Designing a nanobody against a PPOX class F420-dependent oxidoreductase

A tyrosine near the end of a helix, just after two lysines, is the landmark of the site on this Chloroflexota protein. No experiment stands behind what follows: structures and binding outcomes alike are predictions.

Target: MPLPLPEAARALLNKPAAHALVVTTNKDGSPHATLVWVEERDGAVTFNTATGRRKWFNMRRNPHILVSVQDPDAPRTYAVFEGDAVMSEEGANDQINRLSKKYTGRESYGGFNDRERRVSVRLDLSRITGMGPWIVK

Starting nanobody: QVQLVESGGGLVQAGGSLRLSCAASGSIDSVNYMGWYRQAPGKERELVAAINRSSDTTYYADSVKGRFTISRDNAKNTVYLQMNSLKPEDTAVYYCAAINAIIPKKYWGQGTQVTVSS

Co-folded model of the target and the binder:
């Protein structure tokens, strides 16, 4: 069973200006980091990517990732969510439209194209680290 | 570049209500949220509520959910915070903010004092 997401972490993830740094592992073991839009959905950390991106290949090979979110209102406060990525194309267009609405206000994501398909990612949470109220002492 | 003018603060008894207003002007094309932060003495500034300028997407801090309502009038570039069932713990300086949630940047008003007496 994945670790449940603390209430304070849900609040962080749902902030309008919260961004996530997603760290995946390249084939040679080196880290790859990219910035993504993020949301809490059904008690989980979720984000969106596309087929053919390096993080997509990396997560297919090794689903163990970190998702780091700095509090946009308290820069010394941050959460690092660790766990296994669960990827799905089902519902991914709806998710990126929701994220577009959250961050830009537009009902439809402007970056759809014929060369890639959207992929939603849910994190099966195993550990939270960082600095803030989501850390249980 | 962005100017924010708050009004509506003051002193109120516990259980009472106040309505804050904030009018935005200037270079607001990149601003996609407006909202309210508050800062009590000795505490960090916290996000209270925000509303997207293009949709009905809102955010509320857990401590105010169900008691505070944020709304907007885009024709006037104004946001409102209706604060009901006020508690002494709501005492703070309230700051209007204009937020670019994409490039993360915030613009601040000068703040308005809200004091809730028991």
């Amino acid at each position: 069973m994945p670790l449940p997401l603390p209430e304070a972490a849900r609040a962080l993830l749902n902030k309008p200006a919260a961004h996530a740094l997603v760290v995946t592992t390249n084939k040679d073991g080196s880290p790859h980091a990219t910035l993504v839009w993020v949301e809490e959905r059904d008690g989980a950390v979720t984000f969106n990517t596309a087929t053919g991106r390096r993080k997509w290949f990396n997560m297919r090979r090794n689903p163990h990732i970190l998702v780091s979110v700095q509090d946009p209102d308290a820069p010394r406060t941050y959460a690092v969510f660790e766990g296994d990525a669960v990827m799905s194309e089902e519902g991914a267009n709806d998710q990126i439209n929701r994220l577009s609405k959250k961050y830009t206000g537009r009902e439809s994501y402007g970056g759809f194209n014929d060369r890639e398909r959207r992929v939603s990612v849910r994190l099966d949470l195993s550990r939270i680290t960082g600095m803030g109220p989501w850390i249980v002492k | 570049q962005v100017q924010l003018v708050e009004s509506g603060g003051g002193l109120v008894q516990a259980g009472g209500s106040l309505r804050l207003s904030c009018a935005a002007s200037g270079s607001i094309d990149s601003v996609n949220y407006m909202g309210w932060y508050r800062q009590a003495p000795g505490k960090e500034r916290e996000l209270v509520a925000a509303i997207n300028r293009s949709s009905d997407t809102t955010y509320y801090a857990d401590s105010v959910k169900g008691r505070f309502t944020i709304s907007r009038d885009n024709a006037k570039n104004t946001v409102y915070l209706q604060m009901n069932s006020l508690k002494p713990e709501d005492t703070a300086v309230y700051y209007c903010a204009a937020i670019n949630a994409i490039i993360p940047k915030k613009y601040w008003g000068q703040g308005t004092q809200v004091t809730v007496s028991s």

Numbering is sequential along each chain. Edited residues are always the binder's, and the residues they contact are the target's. Each design modifies the current lead, initially the starting nanobody.

1. Tyrosine 33 to tryptophan (CDR1) comes with threonine 57 to leucine (CDR2). The tyrosine packs on Pro16 and Lys102 and hydrogen-bonds to the latter's backbone; the threonine grazes Lys101. Is this a help, a hindrance, or neither?

Result: A predicted help, giving a new lead. Tryptophan keeps the tyrosine's contacts, and leucine rests against Lys101 and Lys102, whose hydrocarbon stems probably suit it.

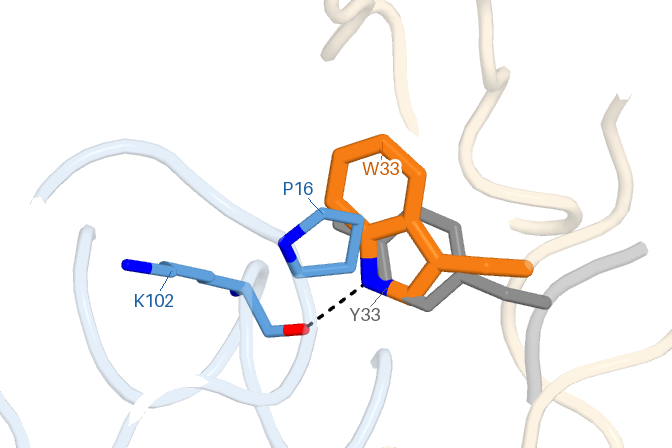
Tyrosine 33 to tryptophan beside Pro16 and Lys102, with the old side chain gray, the new orange and target residues blue. Each close-up shows one of several predicted models, with close polar atoms joined by dashes; only those that persist from model to model count as bonds in the text.

2. CDR3's Lys106 salt-bridges to Asp73 and hydrogen-bonds to the Pro72 backbone. Does lysine 106 to tyrosine make a poorer binder?

Result: Yes, a far poorer one in prediction. Tyrosine packs on Ala17 and Pro72 and hydrogen-bonds to Asp73, which apparently cannot replace the charge pairing.

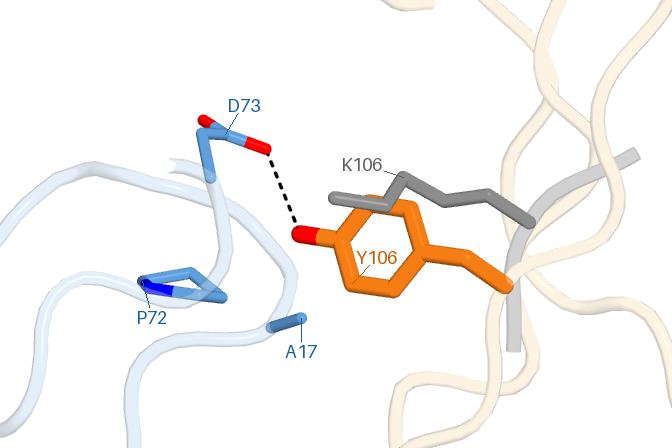
Lysine 106 to tyrosine, with Ala17, Pro72 and Asp73.

3. CDR1's Asn32 touches Thr104 and hydrogen-bonds to the Tyr103 backbone; CDR3's Pro104 sits on Ala17. What would you expect asparagine 32 to glutamate, with proline 104 to tyrosine, to do to binding?

Result: Probably weaken it greatly. No reliable bound arrangement emerges. Either an acid near backbone carbonyls or a reshaped CDR3 could be responsible.

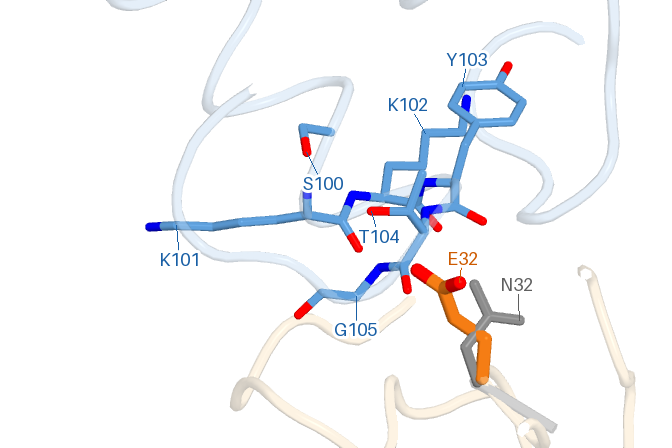
Asparagine 32 to glutamate, overlaid on the earlier pose near Tyr103 and Thr104.

4. The binder's Trp33 contacts Pro16 and Lys102. Is reverting tryptophan 33 to tyrosine favourable or unfavourable?

Result: Unfavourable, as modelled. Tyrosine makes the same contacts, while small shifts occur elsewhere. This isolates a benefit from tryptophan, perhaps because its larger ring covers more surface.

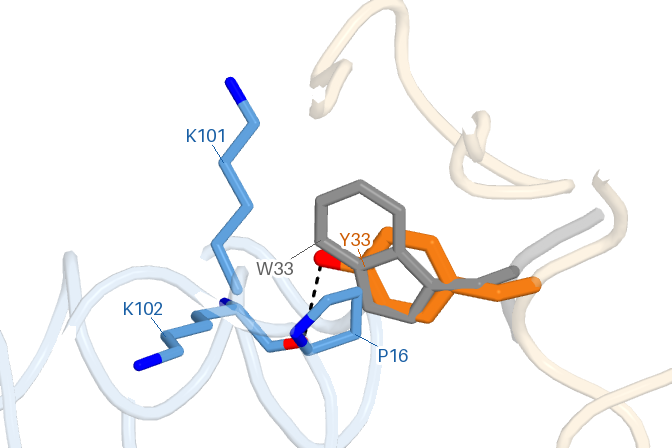
Tryptophan 33 to tyrosine, with Pro16, Lys101 and Lys102.

5. CDR2's Tyr59 lies against Asn14 and Lys15, and CDR3's Ala101 against Ala17 and Tyr103. Does tyrosine 59 to lysine, with alanine 101 to leucine, disrupt association?

Result: Yes, severe disruption is predicted, with no trustworthy complex. Charge beside Lys15 or crowding by the leucine could explain it.

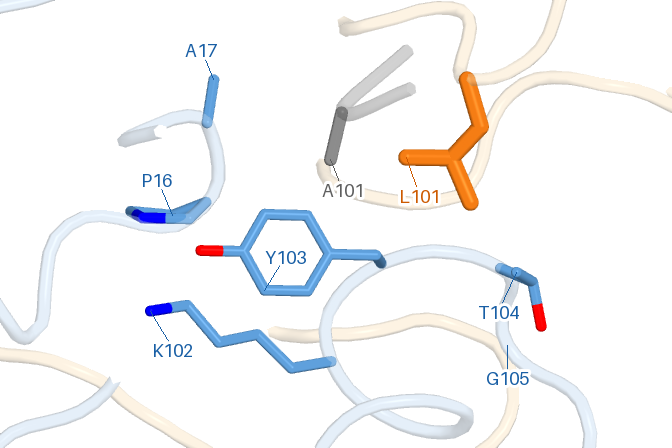
Alanine 101 to leucine, overlaid on the earlier pose near Ala17 and Tyr103.

6. The binder's Ala101 nestles against Ala17 and Tyr103. Would alanine 101 to glutamate be worth keeping?

Result: No, predicted binding declines sharply and the docking becomes uncertain. A long, charged side chain probably cannot fit this space.

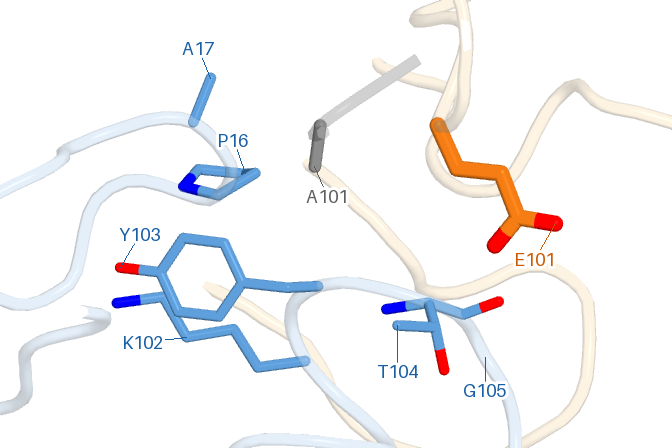
Alanine 101 to glutamate, overlaid on the earlier pose near Ala17 and Tyr103.

7. In CDR3, Ile99 brushes Ala17, while Ala101 contacts Ala17 and Tyr103. What is your verdict on isoleucine 99 to valine plus alanine 101 to valine?

Result: A major predicted hindrance, with no dependable placement. Even valine may be too bulky at 101, although the other edit could contribute.

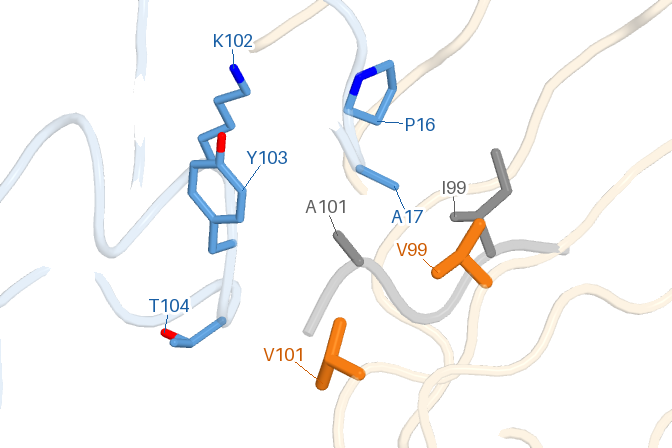
Isoleucine 99 to valine and alanine 101 to valine, overlaid on the earlier pose near Ala17 and Tyr103.

8. In CDR2, Ser54 touches Gly105 and hydrogen-bonds to its backbone; Tyr59 packs on Asn14 and Lys15. Does serine 54 to valine, with tyrosine 59 to phenylalanine, make a poorer binder?

Result: No, a roughly equivalent one is predicted, and the lead stands. Valine keeps only the packing, while phenylalanine also reaches Ala11. Both hydroxyls seem dispensable, unless the edits offset each other.

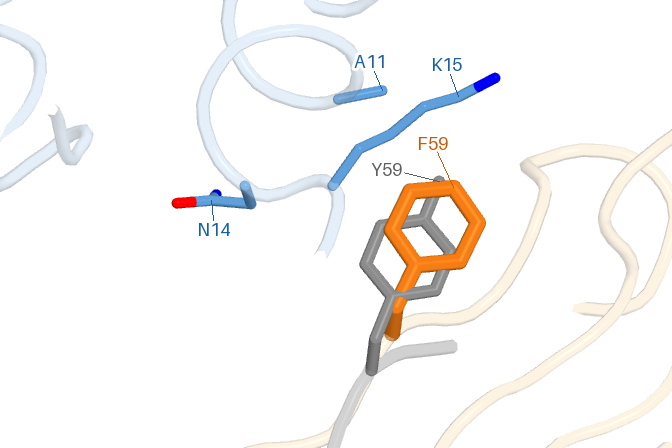
Tyrosine 59 to phenylalanine, with Ala11, Asn14 and Lys15.

9. CDR3's Ile102 rests on Tyr103 and Thr104. What should isoleucine 102 to leucine do to binding?

Result: Probably strengthen it; this becomes the current lead. Leucine packs on Trp37 and Thr104, and its backbone hydrogen-bonds to that of Tyr103. Branching farther from the backbone may let the loop settle better.

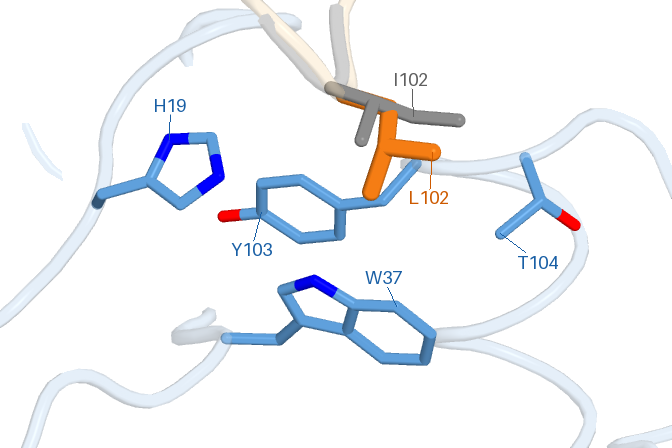
Isoleucine 102 to leucine, with His19, Trp37, Tyr103 and Thr104.

10. The binder's Tyr59 now covers Ala11, Asn14 and Lys15. Is tyrosine 59 to arginine favourable or unfavourable?

Result: Strongly unfavourable in prediction, with no convincing bound structure. Arginine removes the aromatic ring and may be repelled by Lys15.

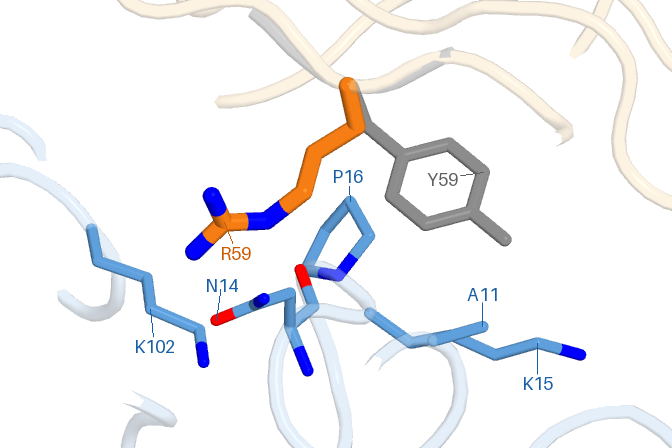
Tyrosine 59 to arginine, overlaid on the earlier pose near Ala11, Asn14 and Lys15.

11. In CDR3, Asn100 has no lasting contact, while Leu102 meets Trp37, Thr104 and the Tyr103 backbone. Does asparagine 100 to arginine, with leucine 102 to glutamate, disrupt association?

Result: Yes, modelled association suffers badly, leaving the pose unresolved. Burying an acid against Trp37 is a plausible cause, though neither edit is isolated.

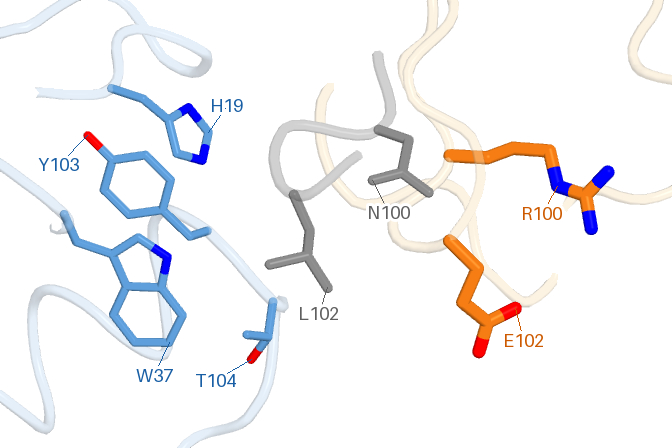
Asparagine 100 to arginine and leucine 102 to glutamate, overlaid on the earlier pose near Trp37 and Thr104.

12. The ring of the binder's Tyr59 spans Ala11, Asn14 and Lys15. Would tyrosine 59 to leucine be worth adopting?

Result: No, expected binding falls steeply, without a credible docking. Since phenylalanine is tolerated in design 8, a flat ring seems to matter more than hydrophobicity alone.

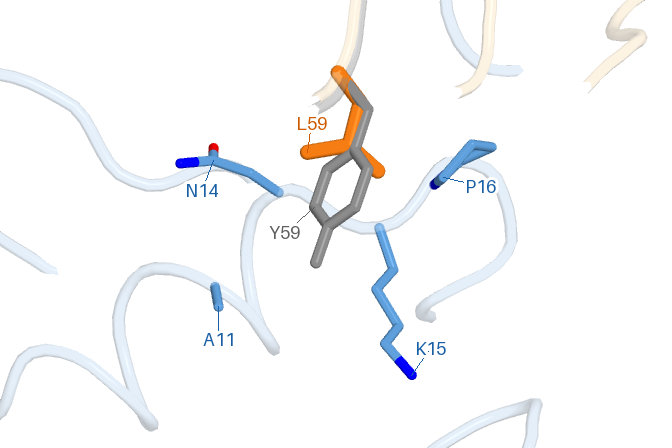
Tyrosine 59 to leucine, overlaid on the earlier pose near Ala11, Asn14 and Lys15.

13. The binder's Ser54 hydrogen-bonds to the Gly105 backbone. Is serine 54 to lysine a help, a hindrance, or neither?

Result: A predicted hindrance. Lysine packs on Gly105 without that bond. Valine also lacks it in design 8, so lysine's length or charge may be the difficulty.

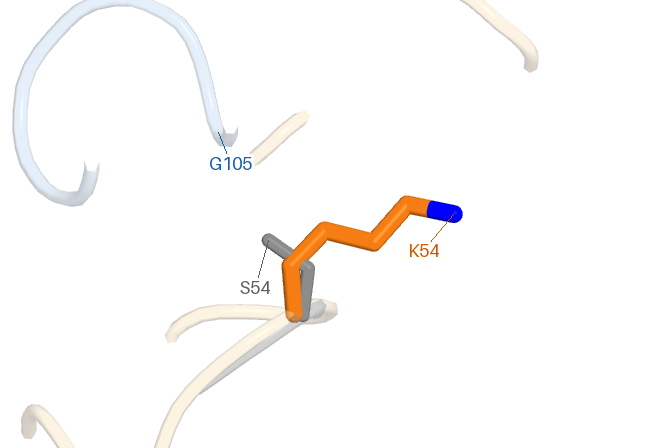
Serine 54 to lysine, beside Gly105.

14. CDR2's Asn52 hydrogen-bonds to the Lys101 backbone; the binder's Leu102 contacts Trp37, Tyr103 and Thr104. Does asparagine 52 to histidine, with leucine 102 to tyrosine, make a poorer binder?

Result: Yes, much poorer as computed, with no settled binding mode. Either ring might crowd its surroundings.

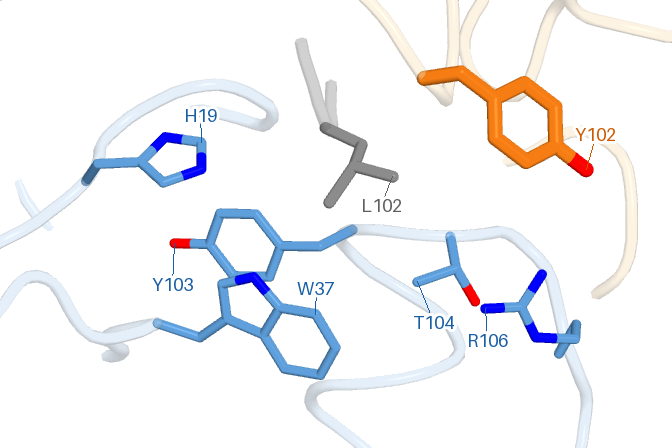
Leucine 102 to tyrosine, overlaid on the earlier pose near Trp37, Tyr103 and Thr104.

15. CDR2's Ser55 touches Lys101. What would you expect from serine 55 to aspartate?

Result: Probably much weaker binding. Aspartate keeps the contact and gains a salt bridge to Lys101, but also approaches Glu107. Repulsion there, plus the cost of shedding water, may outweigh the bridge.

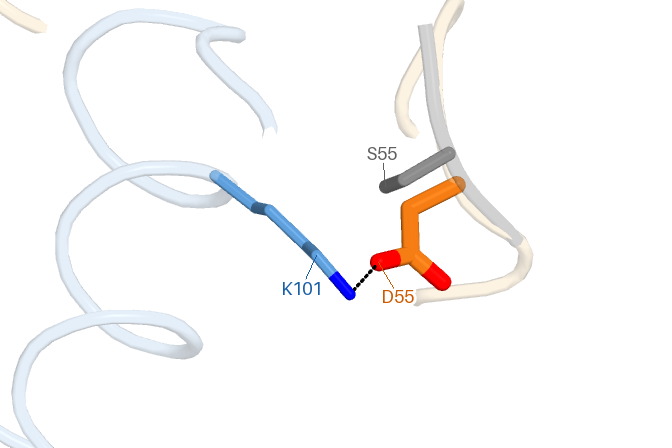
Serine 55 to aspartate, beside Lys101.

16. CDR2's Ala50 skims Pro16; the binder's Leu102 adjoins Trp37, Tyr103 and Thr104. Is alanine 50 to aspartate, with leucine 102 to arginine, favourable or unfavourable?

Result: Very unfavourable, by prediction, and the binder cannot be placed reliably. Both edits put charge against largely nonpolar surfaces, so either could be responsible.

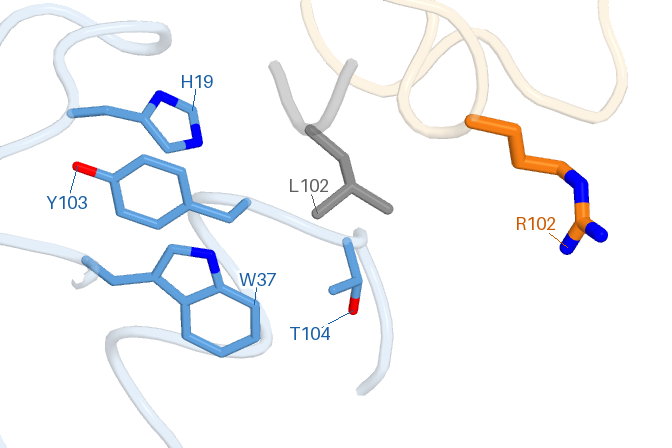
Leucine 102 to arginine, overlaid on the earlier pose near Trp37, Tyr103 and Thr104.

17. The binder's Ser55 touches Lys101, and its Ala101 sits against Pro16 and Tyr103. Does serine 55 to glycine, with alanine 101 to serine, disrupt association?

Result: No, predicted association improves, making this the current lead. The new serine packs on Pro16 and Ala17 and hydrogen-bonds to the Lys102 and Tyr103 backbones, suggesting that a small hydroxyl suits this space. Glycine makes no steady contact, but the binder's Asp56 now salt-bridges to Lys101, and its Leu102 backbone bonds to His19. Either edit may underlie the gain.

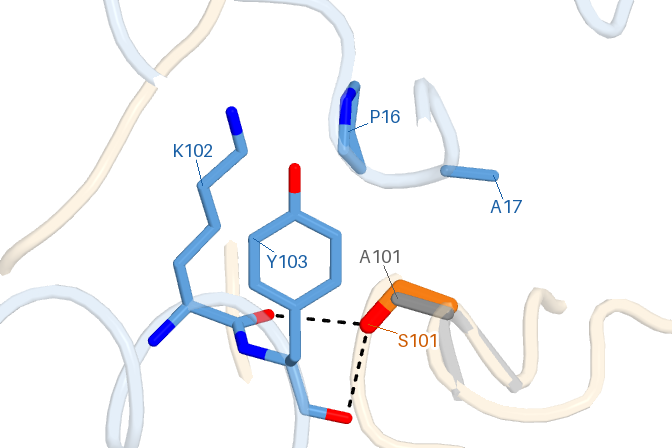
Alanine 101 to serine, with Pro16, Ala17, Lys102 and Tyr103.

18. The binder's Leu57 leans on Lys101 and Lys102, and its Tyr59 on Ala11, Asn14, Lys15 and Pro16. Would leucine 57 to glutamine, with tyrosine 59 to asparagine, be worth keeping?

Result: No, computed binding drops heavily. Glutamine retains only Lys101, and asparagine trades the ring's packing for a hydrogen bond to the Asn14 backbone. Lost nonpolar contact is the likely cost.

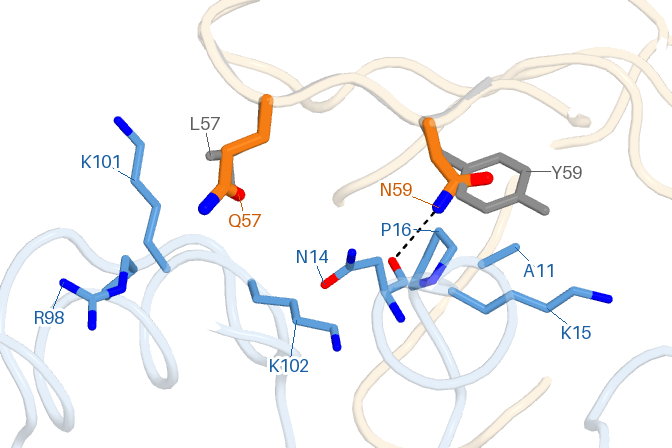
Leucine 57 to glutamine and tyrosine 59 to asparagine, with Asn14, Lys15, Lys101 and Lys102.

The best is design 17, which carries Trp33, Gly55, Leu57, Ser101 and Leu102. It is predicted to bind far better than the start, through a confidently modelled interface.

Final nanobody: QVQLVESGGGLVQAGGSLRLSCAASGSIDSVNWMGWYRQAPGKERELVAAINRSGDLTYYADSVKGRFTISRDNAKNTVYLQMNSLKPEDTAVYYCAAINSLIPKKYWGQGTQVTVSS

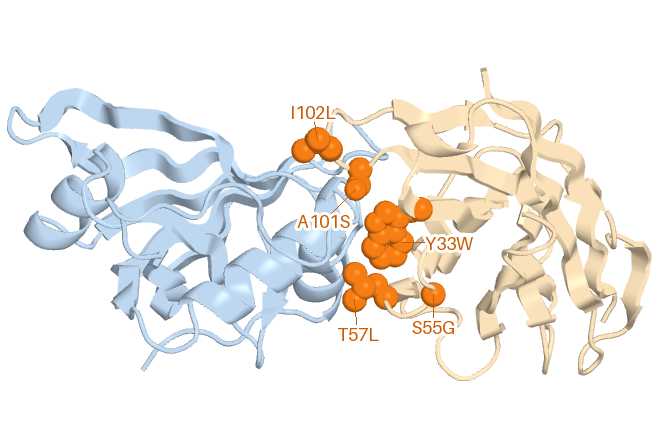
The final complex, target pale blue and binder pale orange, with side chains that differ from the start as orange spheres.

The predictions favor tryptophan at binder position 33, against the target's Pro16 and Lys102, and an aromatic ring at 59, across Ala11 and Asn14 to Pro16. In CDR3 they favor a small residue at 101, leucine at 102 against Trp37, and lysine at 106 to pair with Asp73. Ser101, Gly55 and Leu57 belong to the best design, though each arrives with a partner edit. The hydrogen bonds from the binder's Asn32 and Ser101 to the target's helix backbone look worth preserving.

The predictions discourage nonaromatic residues at binder position 59, lysine at 54, aspartate at 55 and glutamate at 101. On evidence from paired edits only, they also discourage bulky nonpolar residues at 101 and charged or aromatic ones at 102.